Reshaping a minibinder for a spore coat protein U/FanG domain

The target is a spore coat protein U/FanG domain-containing protein from Erythrobacteraceae.

Target sequence: MQVGAQVEGRCSVSTTDMAFGVLDTKNVTRVDTNATVSVSCAGLLTFFRLTMDWGQNASGEQRRIKNASNDYLPYEVYRNNNRTQRWGQRNSESRTGVILLGIGNEDFEAYGRLSGITPSTPKGRYTDQLTVTITF

Starting binder: DDAEVERVLRAIRAALDRLDPSWHIKAERDDGGRVIIYMRSGDRRQRFVLTPEELERLRELLARQ

In silico complex, binder last:
Amino acid sequence: MQVGAQVEGRCSVSTTDMAFGVLDTKNVTRVDTNATVSVSCAGLLTFFRLTMDWGQNASGEQRRIKNASNDYLPYEVYRNNNRTQRWGQRNSESRTGVILLGIGNEDFEAYGRLSGITPSTPKGRYTDQLTVTITF
Amino acid sequence: DDAEVERVLRAIRAALDRLDPSWHIKAERDDGGRVIIYMRSGDRRQRFVLTPEELERLRELLARQ
């Protein structure tokens, strides 16, 4: 799984990939993993909001990864470790931050959950492209 | 002085309330005259140490807004 980023003029946003690993469908039904969204801004004081879209393989607001044969698995990305608060496009589903004095970067953990795995799940490499957007 | 710090905090508080009211902010002054700003929202915690010069620059920036 890959996560994209959008750069706005005074800030840069970078991400690590969200990788669920190699899965044995006979023994695994759900996998949790993390990725990191890093924000670096120039300037004395910056307030910002981070939203995530639904990816390129979504059904409505259900995020999905896809293999070459167009088989899908549902996944979700959360703002919290307990995975109860979805990271999405609405302000109520976003993360906020502040950078003062223009030093360092702020890291935000993205908490991922892949589900729907059964012994019948088709084999293959499953991916999706998810875009993180910073606004001011 | 303490009045300047309170004005800066009030301005930052107002901006945070528009962005995300879950942020809490407070300040204290260390023995050397620096201002320490603490900000917290849920599990996120941030601490900024400002010299008097940095506090003045921040005050000036906030006054323009």

Every structure and outcome here is a computer's prediction of the interface, and none comes from a lab measurement.

How does replacing the binder's Leu16 with Glu and Leu62 with Val rate? Very harmful to predicted binding. Leu16, in the first helix, rests against the target's Phe47, while Leu62, in the second helix, only grazes the target's Leu45. The variant has no reliable bound structure. A charge beside an aromatic ring may be costly, but the two replacements cannot be judged separately.

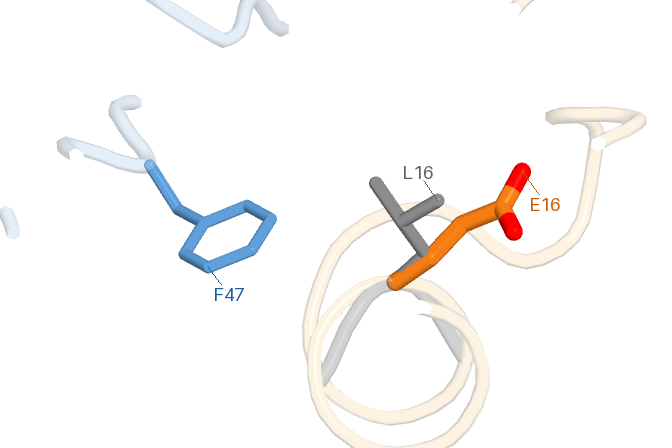
Leu16 to Glu near the target's Phe47, overlaid on the earlier pose, with the old side chain gray, the new one orange and target residues blue. Only one of the repeated predictions is pictured each time, with dashes for its possible hydrogen bonds; the description keeps to bonds found in a majority of the models.

Does changing the binder's Leu16 to Gly and Glu54 to Phe weaken or strengthen the association? It weakens it greatly in the prediction. Glycine leaves no side chain to meet the target's Phe47 and tends to destabilize helices. Phenylalanine adds bulk where Glu54, in the second helix, lies against the target's Leu101. Either could be responsible.

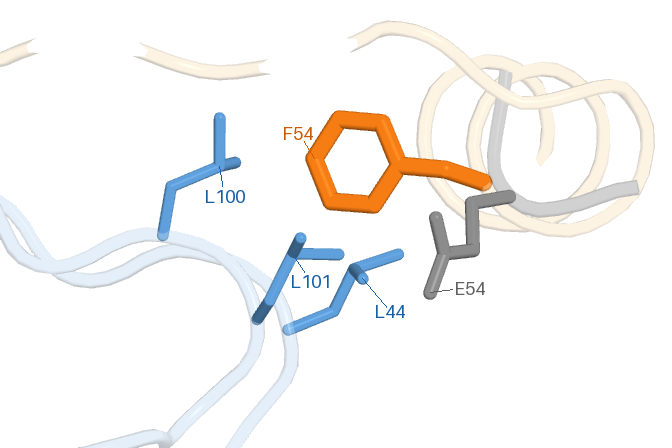
Glu54 to Phe, overlaid on the earlier pose, with the target's Leu44, Leu100 and Leu101.

Is the binder improved by Leu16 to Phe together with Phe48 to Tyr? It appears not; modelled binding is far worse. The binder's Phe48, on its third strand, sits against the target's Leu100, and tyrosine brings a hydroxyl to that greasy spot. Position 16 stays hydrophobic but grows. Crowding is plausible at either site, though no dependable complex emerges to show it.

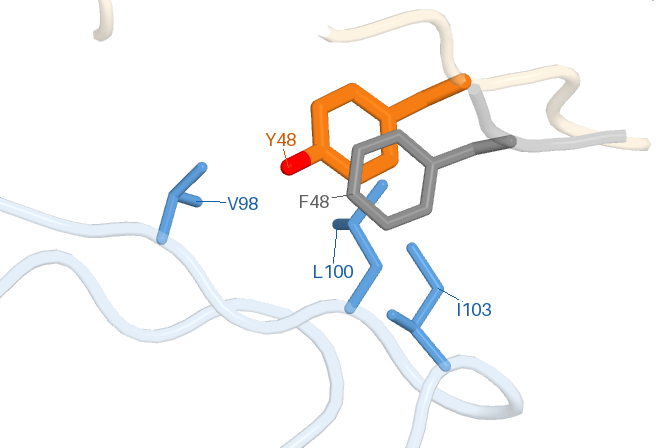
Phe48 to Tyr with the target's Val98, Leu100 and Ile103.

Would the binder lose its grip with Trp23 to Phe and Arg44 to Pro? Yes, its predicted grip loosens drastically. Trp23, in a loop, hydrogen-bonds to the target's Thr96, which a phenylalanine side chain cannot do. Arg44, on the third strand, forms a salt bridge with the target's Glu106, hydrogen-bonds to the backbone of Asp107 and leans on Phe108. Proline has no charge and fits strands poorly, so both replacements are suspects.

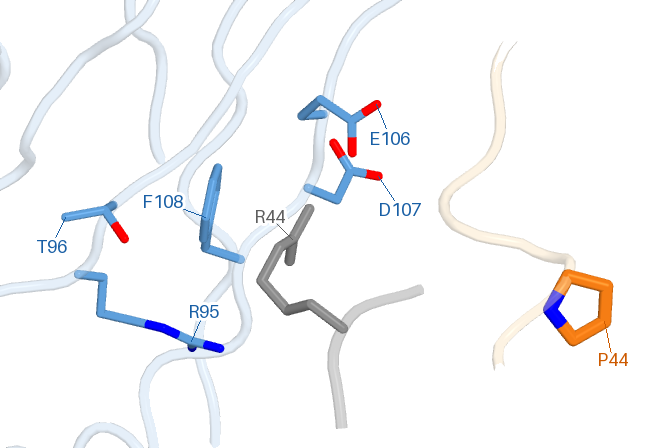
Arg44 to Pro, overlaid on the earlier pose, with the target's Arg95, Glu106, Asp107 and Phe108.

Is binding gained or reduced with the binder's Leu61 to Trp? Neither; it is computed to be about the same. From the second helix, leucine touches the target's Leu44, and tryptophan reaches Leu45 as well. There seems to be room for the larger ring but little reward, and Leu61 stays.

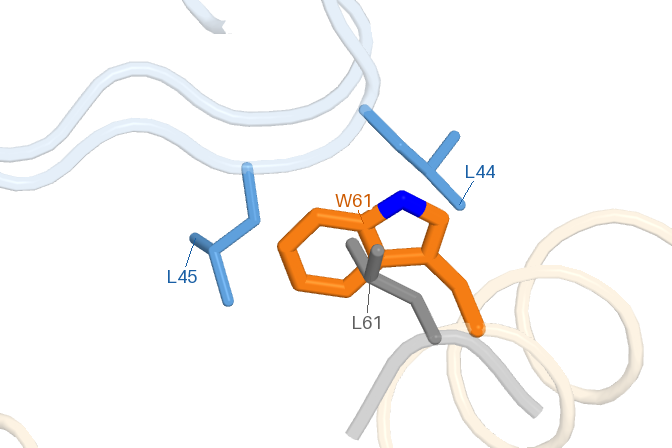
Leu61 to Trp with the target's Leu44 and Leu45.

What happens to affinity when the binder takes Ala15 to Leu and Phe48 to Tyr? Predicted affinity falls steeply. Ala15, in the first helix, contacts the target's Phe47, and leucine might seem a natural partner for that ring. Tyr48 again replaces a residue facing the target's Leu100. Its return casts suspicion on it, without isolating it.

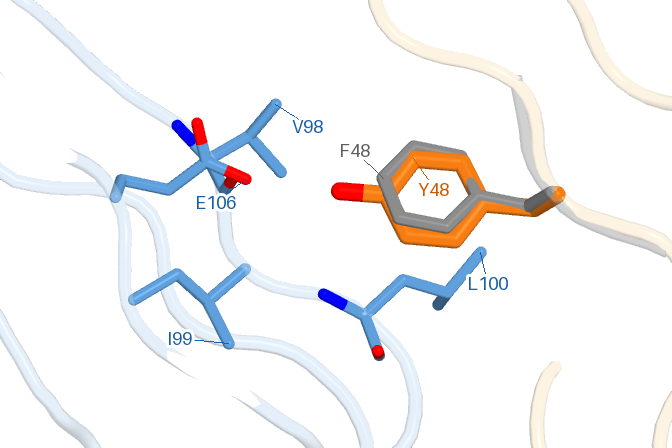
Phe48 to Tyr, overlaid on the earlier pose, with the target's Val98, Ile99, Leu100 and Glu106.

How does the binder's Leu19 to Ile rate on its own? Severely harmful, the prediction says. Leu19, in the first helix, nestles against the target's Phe47, Arg49 and Thr96, with a backbone hydrogen bond to Arg49. The isoleucine variant finds no convincing placement. Since isoleucine is just as greasy but branches closer to the backbone, shape probably matters here.

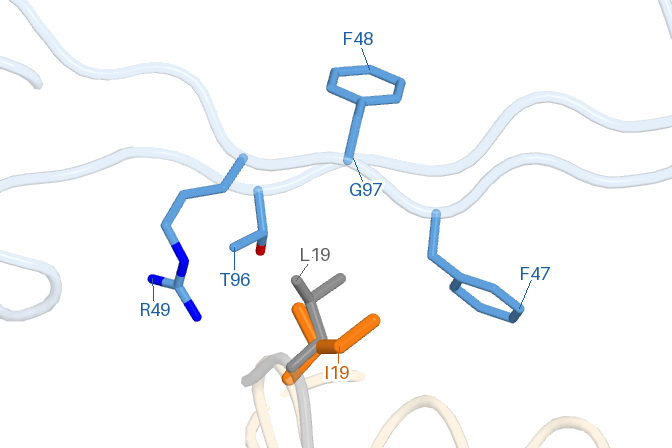
Leu19 to Ile with the target's Phe47, Arg49 and Thr96.

Do Arg44 to Lys and Leu62 to Phe weaken or strengthen the binder's association? They strengthen it, as modelled, and this becomes the best design so far. Lys44 keeps arginine's contacts with the target's Glu106, Asp107 and Phe108 but is no longer close to the positive Arg95. Phe62 settles against the target's Leu45, which leucine hardly reached. Less repulsion and fuller packing may both contribute.

Elsewhere, the binder's Gln46 now packs against the target's Glu106 and its Leu61 against Leu45, while its Leu19 stops packing against Arg49.

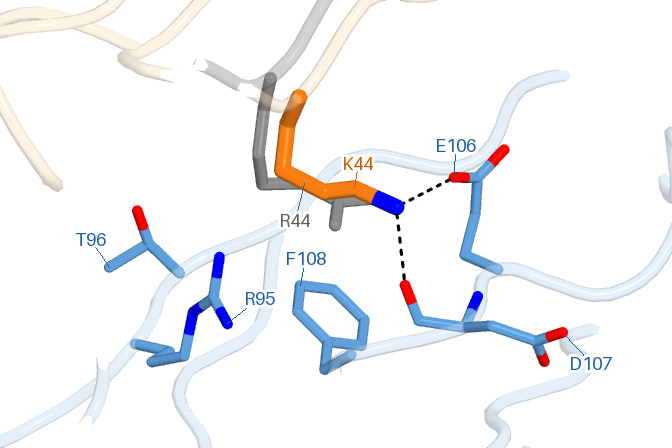
Arg44 to Lys with the target's Arg95, Glu106, Asp107 and Phe108.

Is this new binder improved by Leu58 to Phe and Phe62 to Ile? It appears not; expected binding worsens sharply. Leu58, in the second helix, fits among the target's Leu44, Leu45 and Leu100, where a rigid ring may be too large. Isoleucine at 62 also removes the ring that meets Leu45. The blame could lie with either.

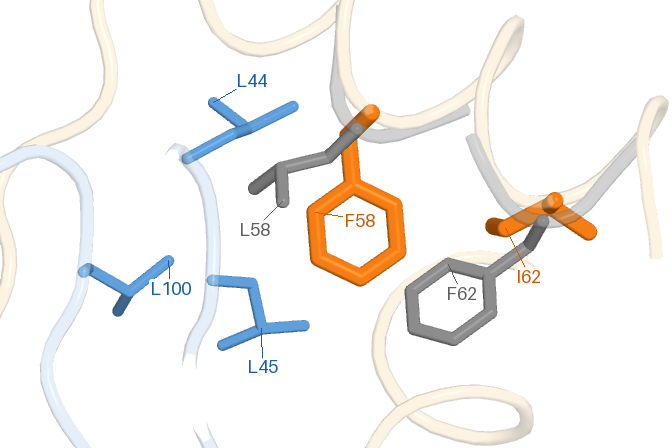
Leu58 to Phe and Phe62 to Ile, overlaid on the earlier pose, with the target's Leu44, Leu45 and Leu100.

Would the binder's grip slacken with Ala15 to Leu and Arg57 to Leu? Yes, considerably, according to the prediction. Ala15 meets the target's Phe47, and Arg57, in the second helix, lies along the target's Leu44. Both replacements offer hydrophobic partners to hydrophobic residues, so the earlier contacts do not explain the loss.

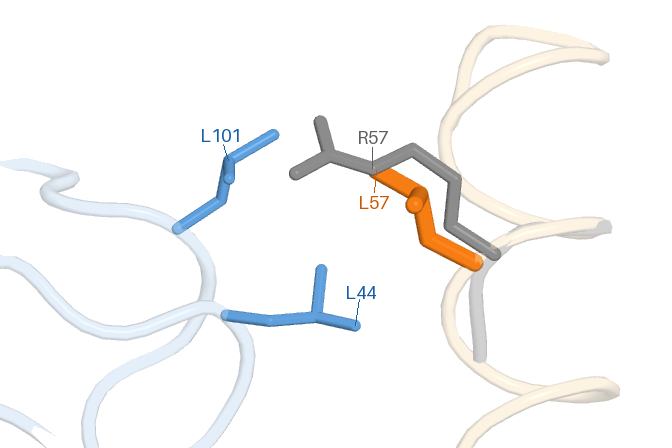
Arg57 to Leu, overlaid on the earlier pose, with the target's Leu44 and Leu101.

Is binding gained or reduced with the binder's Leu19 to Val and Phe48 to Leu? Much reduced, in the computed result. Valine branches early like isoleucine and has less reach toward the target's Phe47 and Thr96. Leucine at 48 offers the target's Leu100 a smaller partner. The outcome fits a need for Leu19, though position 48 may share the cost.

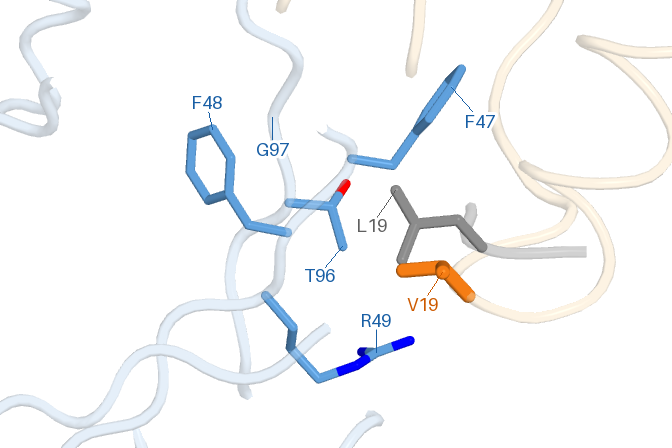
Leu19 to Val with the target's Phe47, Arg49 and Thr96.

What happens to affinity with the binder's Leu58 to Ala alone? Modelled affinity plunges, and the complex becomes uncertain. A lone methyl group presumably cannot fill the space between the target's Leu44, Leu45 and Leu100. That points to Leu58 as an anchor.

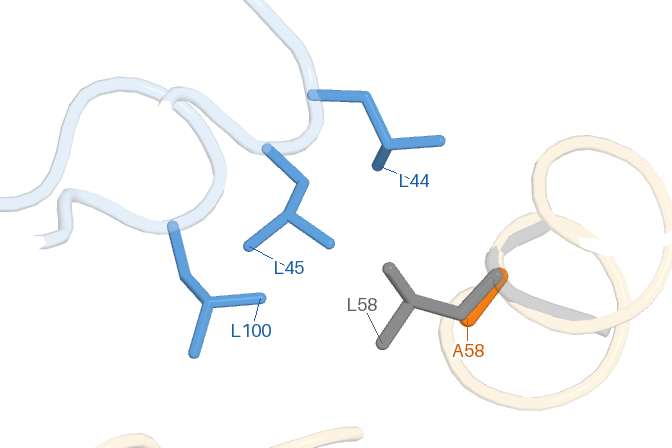
Leu58 to Ala, overlaid on the earlier pose, with the target's Leu44, Leu45 and Leu100.

How does the binder's Arg57 to Ile rate? Highly damaging to predicted binding. Arginine's long stem can lie against the target's Leu44 while its charged tip stays in water. Isoleucine, like the leucine tried earlier, lacks that length and charge. This may be the reason, but the contact alone does not settle it.

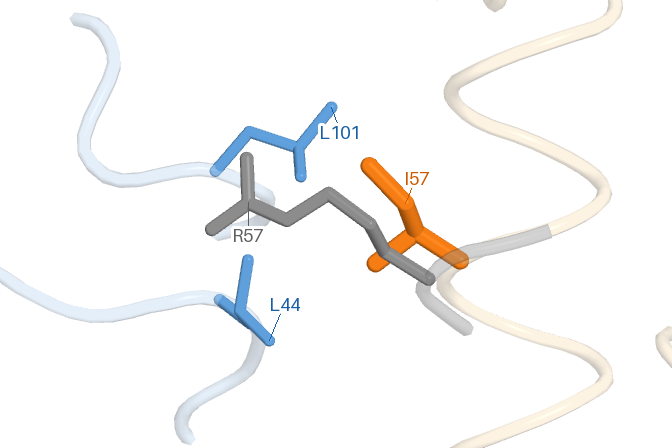
Arg57 to Ile with the target's Leu44 and Leu101.

Does the binder's Lys44 to Val weaken or strengthen the association? It weakens it in the prediction, though less drastically than the preceding replacement. Valine still touches the target's Phe108 and also meets Arg95, but the salt bridge to Glu106 and the hydrogen bond to Asp107's backbone are gone. Packing apparently cannot make up for them.

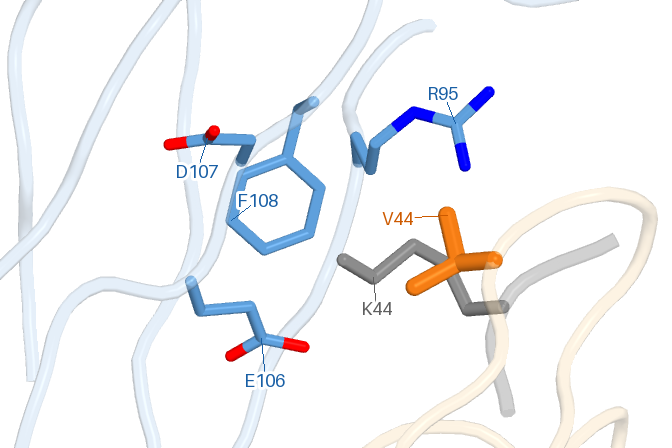
Lys44 to Val with the target's Arg95, Glu106, Asp107 and Phe108.

Is the binder improved by Ala15 to Arg and Glu54 to Gln? It appears so; predicted binding improves, and both join the best design so far. The partners are unchanged, with position 15 against the target's Phe47 and position 54 against its Leu101. Arginine can lie along an aromatic ring, and glutamine removes a charge beside a leucine, but the contacts do not reveal which helps.

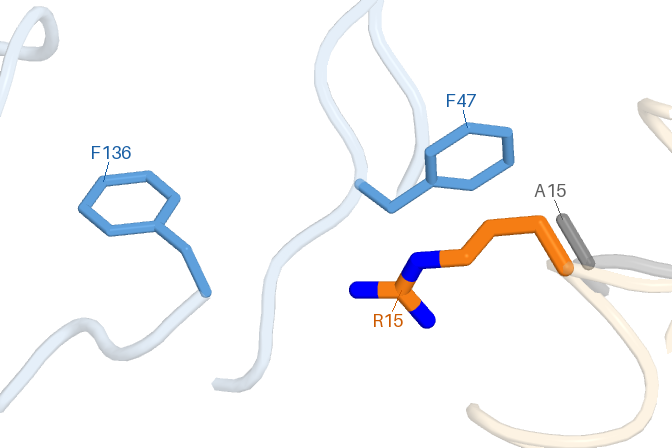
Ala15 to Arg with the target's Phe47 and Phe136.

Would the binder lose grip with Leu19 to Ala and Gln46 to Val? Yes, its expected grip is far looser. Alanine removes most of the side chain that meets the target's Phe47 and Thr96. Gln46, on the third strand, hydrogen-bonds to the target's Glu106 and the backbone of Val98, which valine's side chain cannot do. Either loss could be enough.

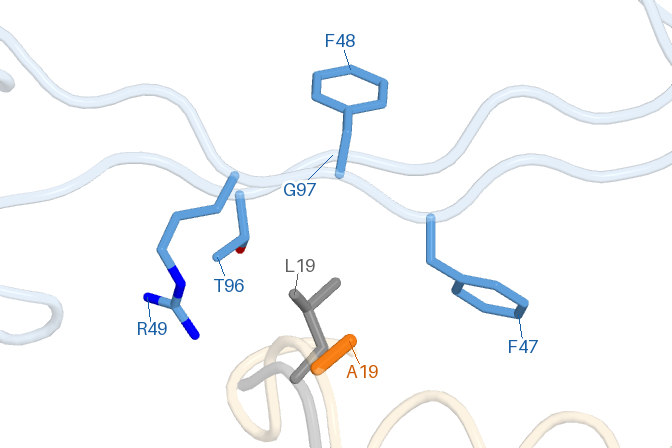
Leu19 to Ala, overlaid on the earlier pose, with the target's Phe47, Arg49 and Thr96.

Is binding gained or reduced with the binder's Phe48 to Ser? Gained, by prediction, and the replacement is kept. Serine still touches the target's Leu100, which the binder's Ile37 and Met39, on the second strand, now reach too. The binder's Ile12 gains contact with the target's Leu45, while its Gln46 gives up the hydrogen bond to Glu106. Removing the ring may let the surfaces settle closer. Tyrosine and leucine, both bulkier than serine, were tried here only alongside other replacements.

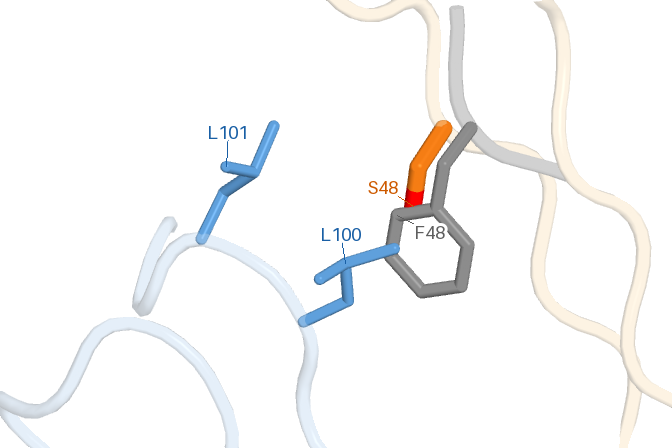
Phe48 to Ser with the target's Leu100 and Leu101.

This is the best design overall, with a confidently modelled interface and predicted binding far better than at the start. It carries Ala15 to Arg, Arg44 to Lys, Phe48 to Ser, Glu54 to Gln and Leu62 to Phe.

Final binder: DDAEVERVLRAIRARLDRLDPSWHIKAERDDGGRVIIYMRSGDKRQRSVLTPEQLERLRELFARQ

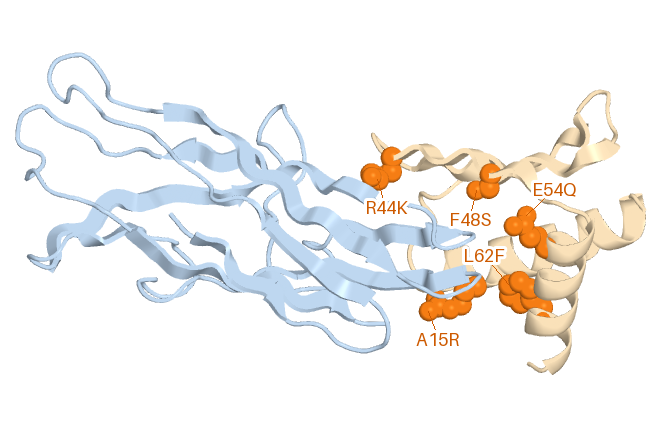
The whole final complex, with the target pale blue, the binder pale orange and side chains that differ from the start as orange spheres.

The predictions favor close-fitting cover for the target's hydrophobic residues. The binder's Ile12, Arg15, Leu16 and Leu19 surround the target's Phe47, and position 19 appears to need leucine's shape. The binder's Leu58 anchors among the target's Leu44, Leu45 and Leu100, flanked by a long Arg57 and hydrophobic residues at 61 and 62. A small Ser48 suits the target's Leu100, and neutral Gln54 sits beside its Leu101.

They also favor a positive side chain at binder position 44, with lysine reaching the target's Glu106 while staying clear of Arg95. The best design keeps hydrogen bonds from the binder's Asp20 and Trp23 to the target's Thr96, and from its Gln46 to the backbone of Val98 and Leu100. The clearest things to avoid are isoleucine at 19 or 57, alanine at 58 and valine at 44. Replacing Leu16 also looks risky, although it was never changed alone.